Mutating a nanobody against coenzyme PQQ synthesis protein D

The target was coenzyme PQQ synthesis protein D from Terrisporobacter, or possibly one domain of it. Its binding site combined a strand, whose backbone was open to hydrogen bonding, with a neighbouring helical surface of nonpolar and polar side chains.

Target sequence: MKIKKEFCMRNICGENTLVPIGETASSFKGIIKVNHIGSFIWNSLESAKNEDEIVSMVMDKYSLDLREARSDVDGFIKYLKNVNII

Starting nanobody sequence: QVQLQESGGGLVQAGGSLRLSCAASGFTSDSPLEGWYRQAPGKEREFVAWILNELLEAYADSVKGRFTISRDNAKNTVYLQMNSLKPEDTAVYYCARQVLGRDGNRYYWGQGTQVTVSS

Predicted structure:
Amino acid sequence: MKIKKEFCMRNICGENTLVPIGETASSFKGIIKVNHIGSFIWNSLESAKNEDEIVSMVMDKYSLDLREARSDVDGFIKYLKNVNII
Amino acid sequence: QVQLQESGGGLVQAGGSLRLSCAASGFTSDSPLEGWYRQAPGKEREFVAWILNELLEAYADSVKGRFTISRDNAKNTVYLQMNSLKPEDTAVYYCARQVLGRDGNRYYWGQGTQVTVSS
């Protein structure tokens, strides 16, 4: 999947924050905080072959079952699509 | 029948704090996005904050660092902790839940709760 809007990930007080940069800073007036699982999903978006691969990677890395991992990945991706980040 | 019910609004002096609550009932487990919008008189409804389980919190620039969204899964309730309130935060605050379905997004809204911040 391709990220349409530019963000810089910063760790602020132990929390990962996606901060809009470049043209995104003009069109997206907000910030997004992600936990460690959310950060992993974000970092996997452009390198993974598909959503199913991201689900498998999350299950393996965080010892989540399929239902939990599918729910997290699907929710995260649908949110990003809803706000036109991907 | 789905319902969202806000509470916790009121009148507060600038610099003060309020905690809004949004209790949800009648929803299935497929409602991943929950959040808050606000509408001041004569203005469009604007985004305040969203939460996606424990993965993601999003905030508008106007409230970042002052407002915190959180969720109590056992109570199926979303909270908005509002600190360092300013007169420009005066608005009707609506909680919202977005169900991400196959045929598009469906939004559910509460009735709204008034927050008034005096100088």

All structures and binding changes described here came from computation, and none was measured experimentally. Residues are numbered sequentially along each chain, not by an antibody scheme.

In the starting model, the nanobody's CDR2 ran along the target strand, with L55, E57 and Y59 pairing backbone to backbone with target N35, K33 and I31. CDR1 touched target Y79, and CDR3 reached target K78 and N82. Each step mutated the best nanobody so far, called the reference, and was compared with it.

1. The first step combined E54→F, L55→I, E57→T and N105→S. E54 and L55 had hydrogen-bonded to target N35, E57 to target K33, and N105 to target N82. Predicted binding was weaker, so the starting design remained the reference. The variant could not be placed reliably on the target, and no single mutation could be blamed.

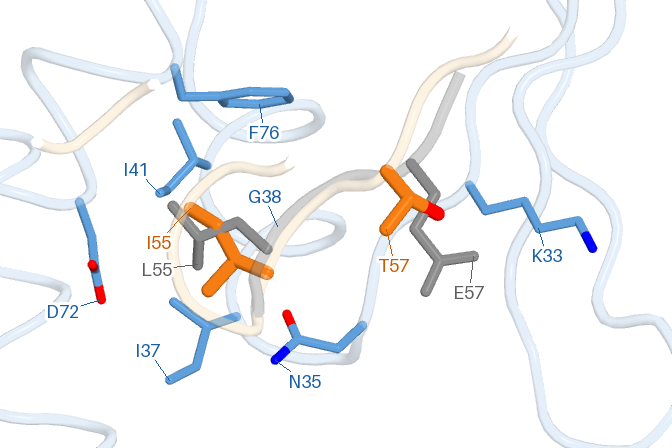
L55→I and E57→T near target K33, N35, I37 and F76, with old side chains gray, new ones orange and target residues blue. The close-ups each come from a single predicted structure, whose polar contacts are dashed; the discussion ignores those that don't recur across predictions.

2. Y59→D replaced a CDR2 tyrosine that lay against target I31 and K33. Computed binding went down, and the mutation was dropped. No dependable pose emerged, but a short, charged aspartate would probably cover the nonpolar I31 less well than an aromatic ring.

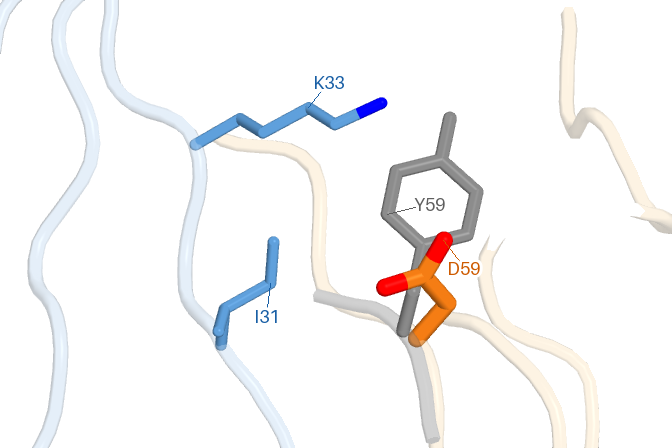
Y59→D beside target I31 and K33.

3. Q98→L changed a CDR3 glutamine that hydrogen-bonded to target N82. The mutation was predicted to boost binding, and this variant became the reference. Leucine only grazed N82, while nanobody L56 gained a contact with target V34. The hydrogen bond was apparently dispensable, as exposed ones often are because water competes for them, and the nanobody may have settled better as a whole.

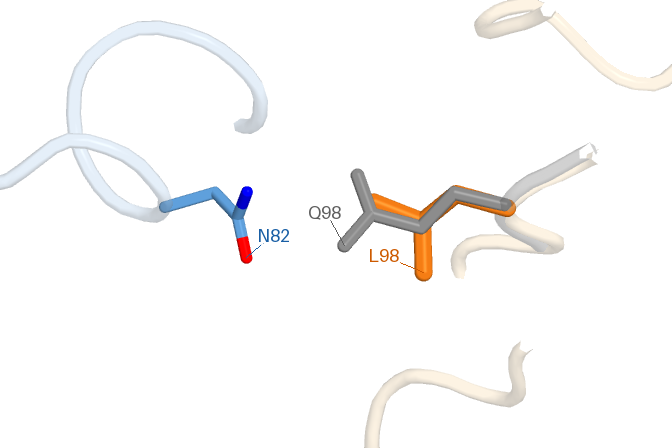
Q98→L beside target N82.

4. A58→Y enlarged a CDR2 alanine that rested on target I32. This was predicted to destabilize the complex greatly, and alanine stayed. The model found no convincing arrangement of the two proteins. Position 58 lay within the stretch paired with the target strand, where a bulky ring might push the backbones apart.

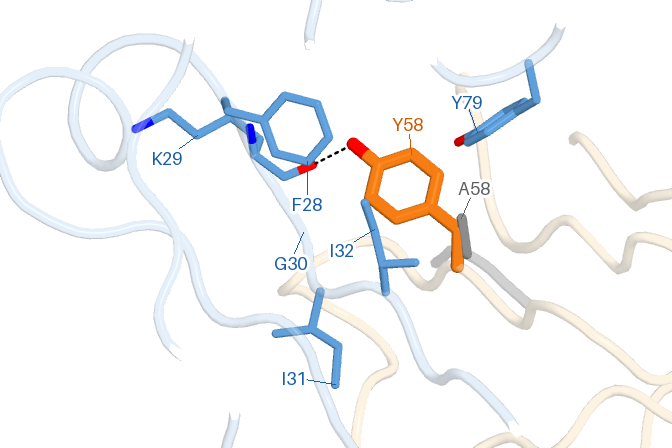
A58→Y near target I31, I32 and Y79.

5. L52→T altered a CDR2 leucine lying against target G75 and F76. Predicted binding was far weaker, and the reference was unchanged. The new contacts were uncertain, but threonine both shortened the side chain and brought a hydroxyl to a nonpolar patch, and either could have been costly.

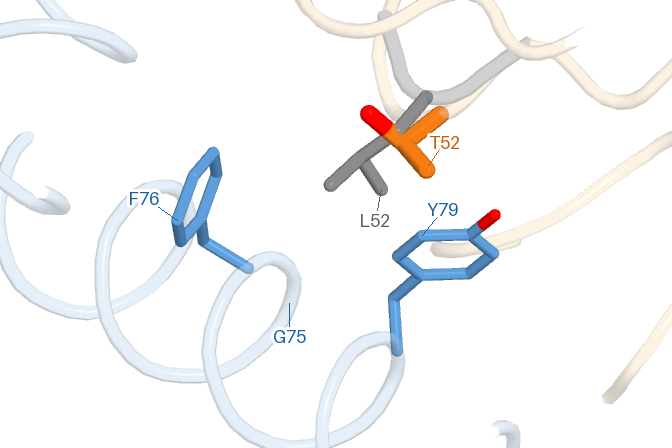
L52→T laid onto the reference pose, with target G75, F76 and Y79.

6. L56→V, Y59→E, G101→D and Y107→H came together. L56 had nestled among target I32, V34, F76 and Y79, and Y59 had contacted target I31 and K33. In CDR3, G101 and Y107 had brushed target K78 and N82, respectively. Computed binding went down sharply, and the set was discarded. With no trustworthy pose, lost nonpolar contact at 56 and 59 was only a plausible explanation.

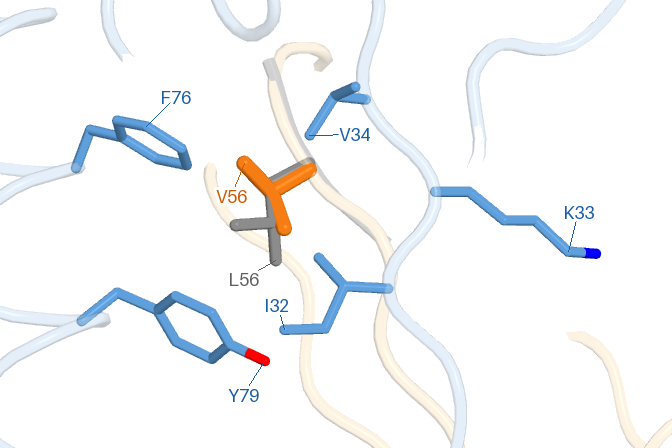
L56→V among target I32, V34, F76 and Y79.

7. L55→I was made alone, at a leucine that touched target I37, D72 and F76. The variant was predicted to bind more tightly and became the reference. Isoleucine kept those contacts and the backbone bond to target N35, and now also pressed against N35. Nanobody N53 gained hydrogen bonds to target S71 and D72, and A58 met target Y79, although Y59 left target K33 and framework D61 lost its backbone bond to target K29. Isoleucine branches at its beta carbon, a shape that favors extended backbones and may have suited this strand pairing.

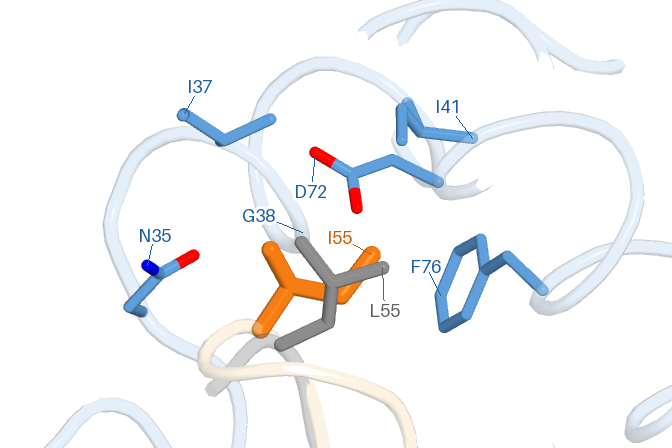
L55→I among target N35, I37, D72 and F76.

8. L52→V shortened the leucine that touched target G75 and F76. It was predicted to stabilize the complex and was carried forward. Valine kept only the G75 contact, and nanobody D61 regained its backbone bond to target K29. Since valine and threonine are nearly the same shape, the loss in step 5 probably reflected polarity more than size, though the references also differed at position 55.

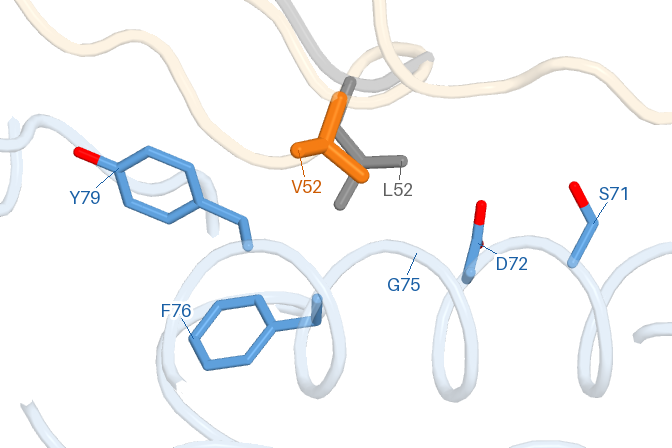
L52→V near target G75, F76 and Y79.

9. This step joined D30→L, I55→H, L100→W and Y107→Q. D30 in CDR1 had skimmed target R67, I55 had sat among target N35, I37, D72 and F76, L100 had touched target D74 and K78, and Y107 had hydrogen-bonded to target N82. Predicted binding was much weaker, and none was kept. Histidine made hydrogen bonds to N35 and D72 but left F76, tryptophan held only K78, and glutamine lost N82. Nanobody N53 also gave up its bond to D72. The new polar contacts seemingly could not repay these losses.

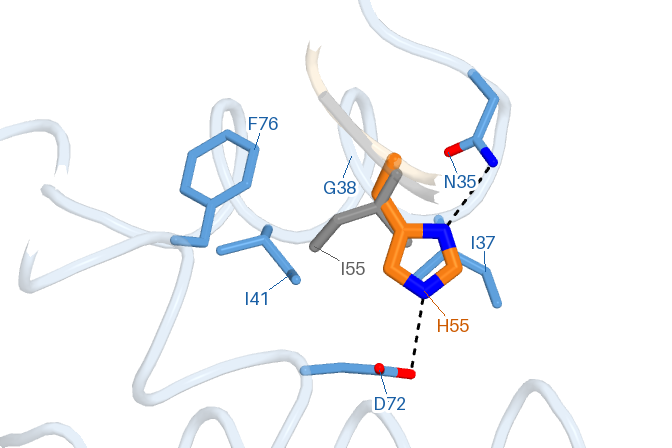
I55→H among target N35, I37, D72 and F76.

10. D30→L was then tried alone, removing the aspartate that lightly touched target R67. Computed binding was essentially unchanged, so the reference stood. Leucine found no lasting partner, suggesting that this position was peripheral and that the loss in step 9 arose mainly elsewhere.

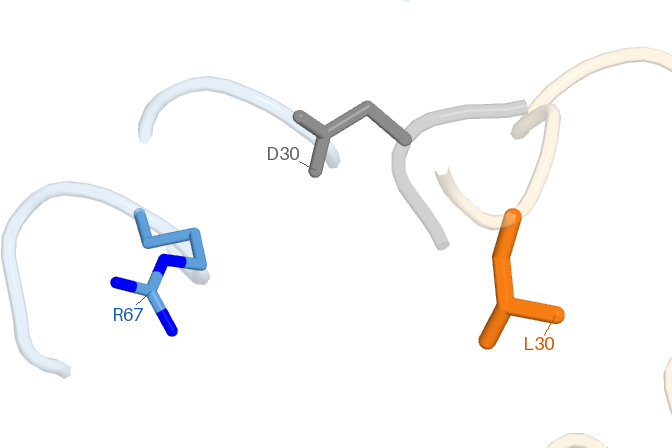
D30→L near target R67.

11. Y107→H replaced the CDR3 tyrosine that hydrogen-bonded to target N82. Predicted binding stayed about level, and tyrosine was retained. Histidine made no persistent contact, so this bond to N82 also appeared to contribute little.

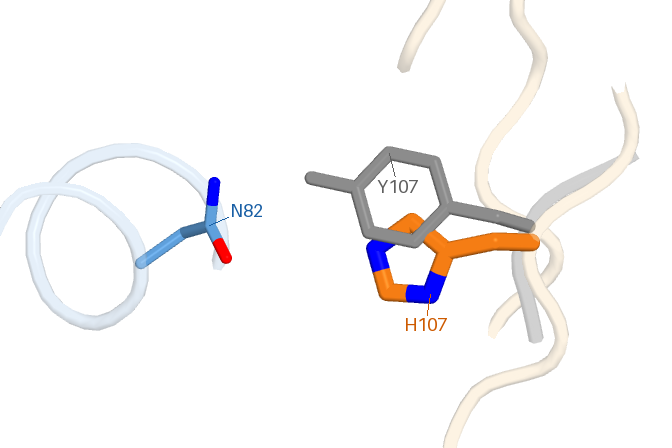
Y107→H beside target N82.

12. V52→L, E57→D, L100→V and Y107→V were combined. V52 had touched target G75, E57 had paired with the backbone of target K33, and L100 and Y107 had covered target D74, K78 and N82. The set was predicted to diminish binding severely and was rejected. No reliable structure showed why. Restoring leucine undid an earlier gain, and aspartate, a poor strand former, may have disturbed the pairing.

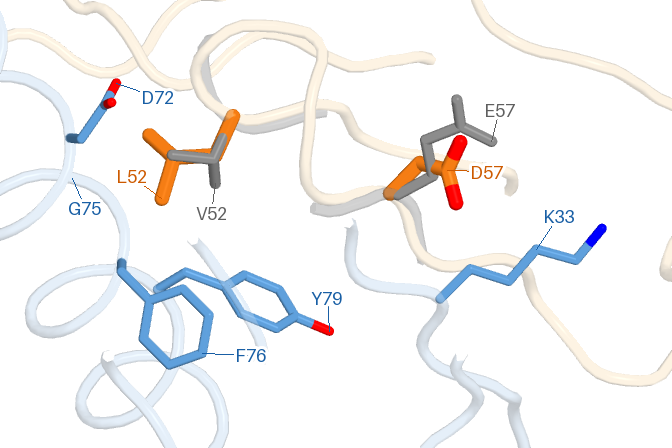
V52→L and E57→D laid onto the reference pose, with target K33, G75 and F76.

13. Next came L56→F, A58→L, Y59→F and Y107→F. L56 had contacted target I32, V34, F76 and Y79, while A58, Y59 and Y107 had met target Y79, I31 and N82, respectively. The variant was predicted to bind far more weakly and was set aside. Its placement was uncertain, but larger side chains at 56 and 58 may have overcrowded the interface despite being nonpolar.

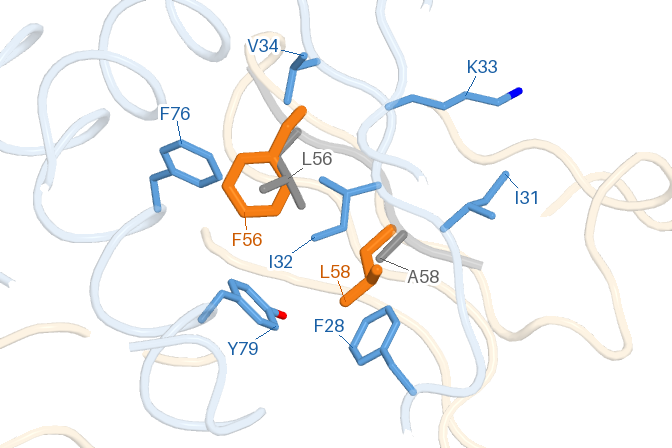
L56→F and A58→L near target I32, V34, F76 and Y79.

14. N53→Y, I55→L, E57→F and Y107→N were introduced together. N53 had hydrogen-bonded to target S71 and D72, I55 and E57 to the backbone of target N35 and K33, and Y107 to target N82. Computed binding went down, leaving the reference in place. The backbone bonds survived, but Y53 made no hydrogen bond to D72, L55 no longer pressed on N35, and N107 lost touch with the target. Reversing step 7 probably accounted for part of the decline.

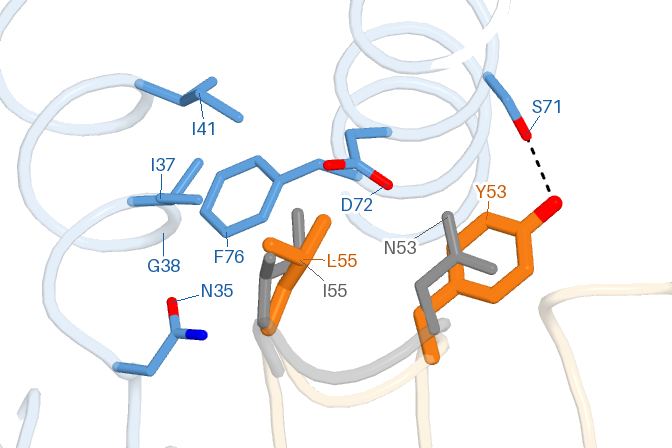
I55→L and N53→Y near target N35, S71, D72 and F76.

15. I55→V trimmed the isoleucine lying against target N35, I37, D72 and F76. Predicted binding hardly moved, and isoleucine stayed. Valine lost F76 but kept the others, supporting the idea that beta branching mattered more here than reach.

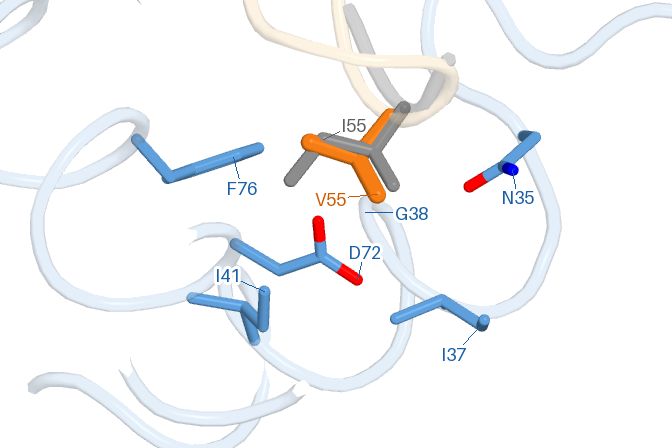
I55→V among target N35, I37, D72 and F76.

16. S31→T, L33→S, E54→D and L100→T spanned all three CDRs. S31 had lacked a regular partner, L33 had touched target G75 and Y79, E54 had made a backbone hydrogen bond with target N35, and L100 had rested on target D74 and K78. Computed binding went up, and all four entered the reference. T31 hydrogen-bonded to the backbone of target S71 and lay against S71 and G75. S33 and T100 largely withdrew, while nanobody L98 engaged target K78 and N82. D54 kept the N35 bond but sat near the like-charged target D72. A closer fit along the helix may have outweighed the losses, though no one mutation could be credited.

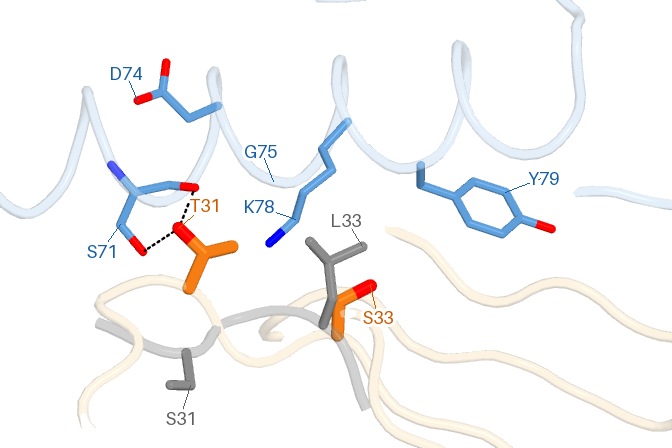
S31→T and L33→S near target S71, G75 and Y79.

17. E57→T replaced a glutamate that paired with the backbone of target K33 and lay near the negatively charged target E15. There was no clear change in predicted binding, and glutamate remained. Threonine preserved the pairing and removed the like charge, which suggested that any repulsion had been mild.

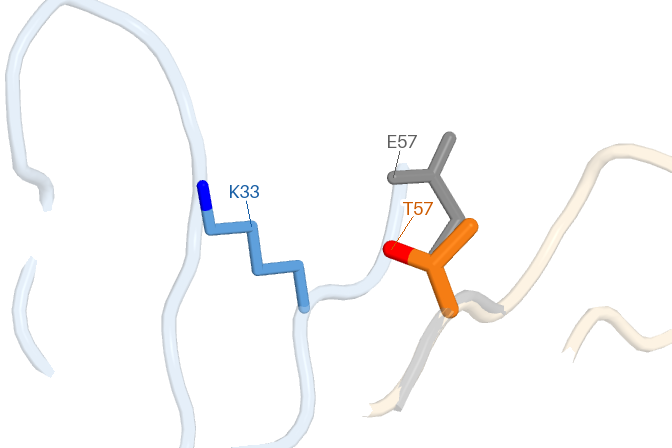
E57→T beside target K33.

18. S29→D added a charge at a CDR1 serine with no consistent target contact. Computed binding held steady, and the mutation was not adopted. Aspartate only just reached target K78, probably too loosely for a useful salt bridge. Nanobody T31 gained a hydrogen bond to K78 but lost its contact with target G75.

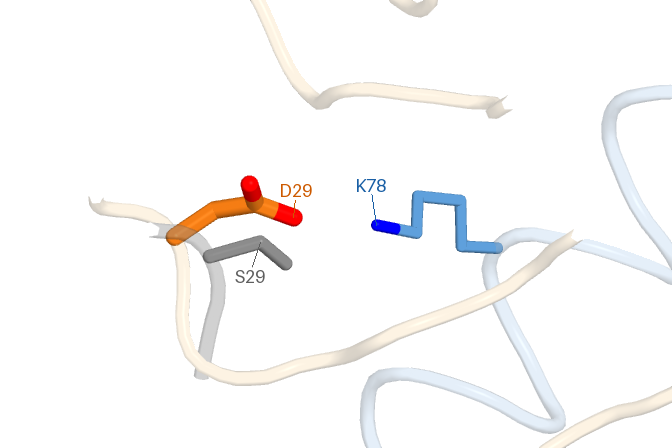
S29→D near target K78.

19. T31→H, W50→I, A58→Y and N105→E were made together. T31 had contacted target S71 and G75, W50 in CDR2 had leaned on target Y79, A58 had grazed target I31, I32 and Y79, and N105 had touched target K78. The combination was predicted to destabilize the complex markedly and was dropped. It gave no credible pose. A58→Y, damaging by itself in step 4, was a likely contributor.

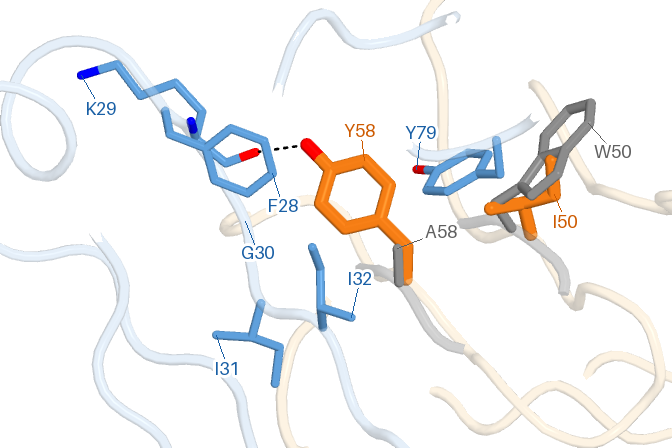
A58→Y and W50→I near target I31, I32 and Y79.

The best design was the reference from step 16, carrying S31→T, L33→S, L52→V, E54→D, L55→I, Q98→L and L100→T. Its predicted binding was far stronger than that of the starting nanobody, and its interface was modelled with confidence.

Final nanobody sequence: QVQLQESGGGLVQAGGSLRLSCAASGFTSDTPSEGWYRQAPGKEREFVAWIVNDILEAYADSVKGRFTISRDNAKNTVYLQMNSLKPEDTAVYYCARLVTGRDGNRYYWGQGTQVTVSS

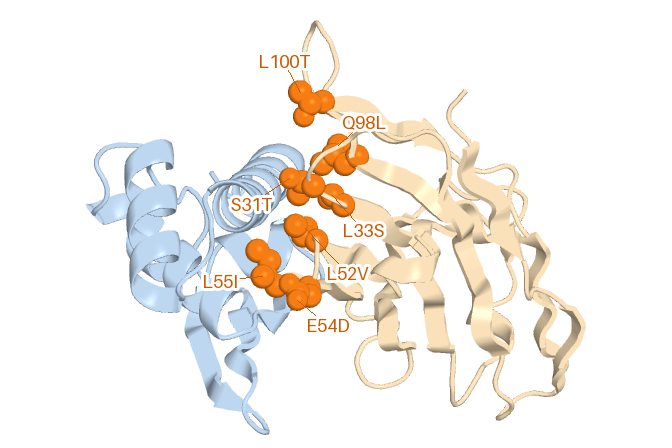
The whole final complex, with the target pale blue, the nanobody pale orange and side chains that differ from the start as orange spheres.

Overall, the predictions favored a binder that paired its backbone with target N35, K33, I31 and K29 through positions 55, 57, 59 and 61. They preferred a beta-branched nonpolar residue at 55, either isoleucine or valine, and valine at 52 against target G75 and Y79. Alanine at 58 and tyrosine at 59 each outperformed the one replacement tried alone. Leucine at 56 filled the patch formed by target I32, V34, F76 and Y79, although it was only ever changed alongside other residues.

Around this core, the predictions favored leucine over glutamine at 98, near target K78 and N82. Binder T31, W50 and N53 also held the helical surface, but their separate contributions were untested, while positions 29, 30, 57 and 107 tolerated the single mutations tried. The changes to avoid, on these predictions, were a polar side chain at 52, bulk at 58 and an acidic residue at 59.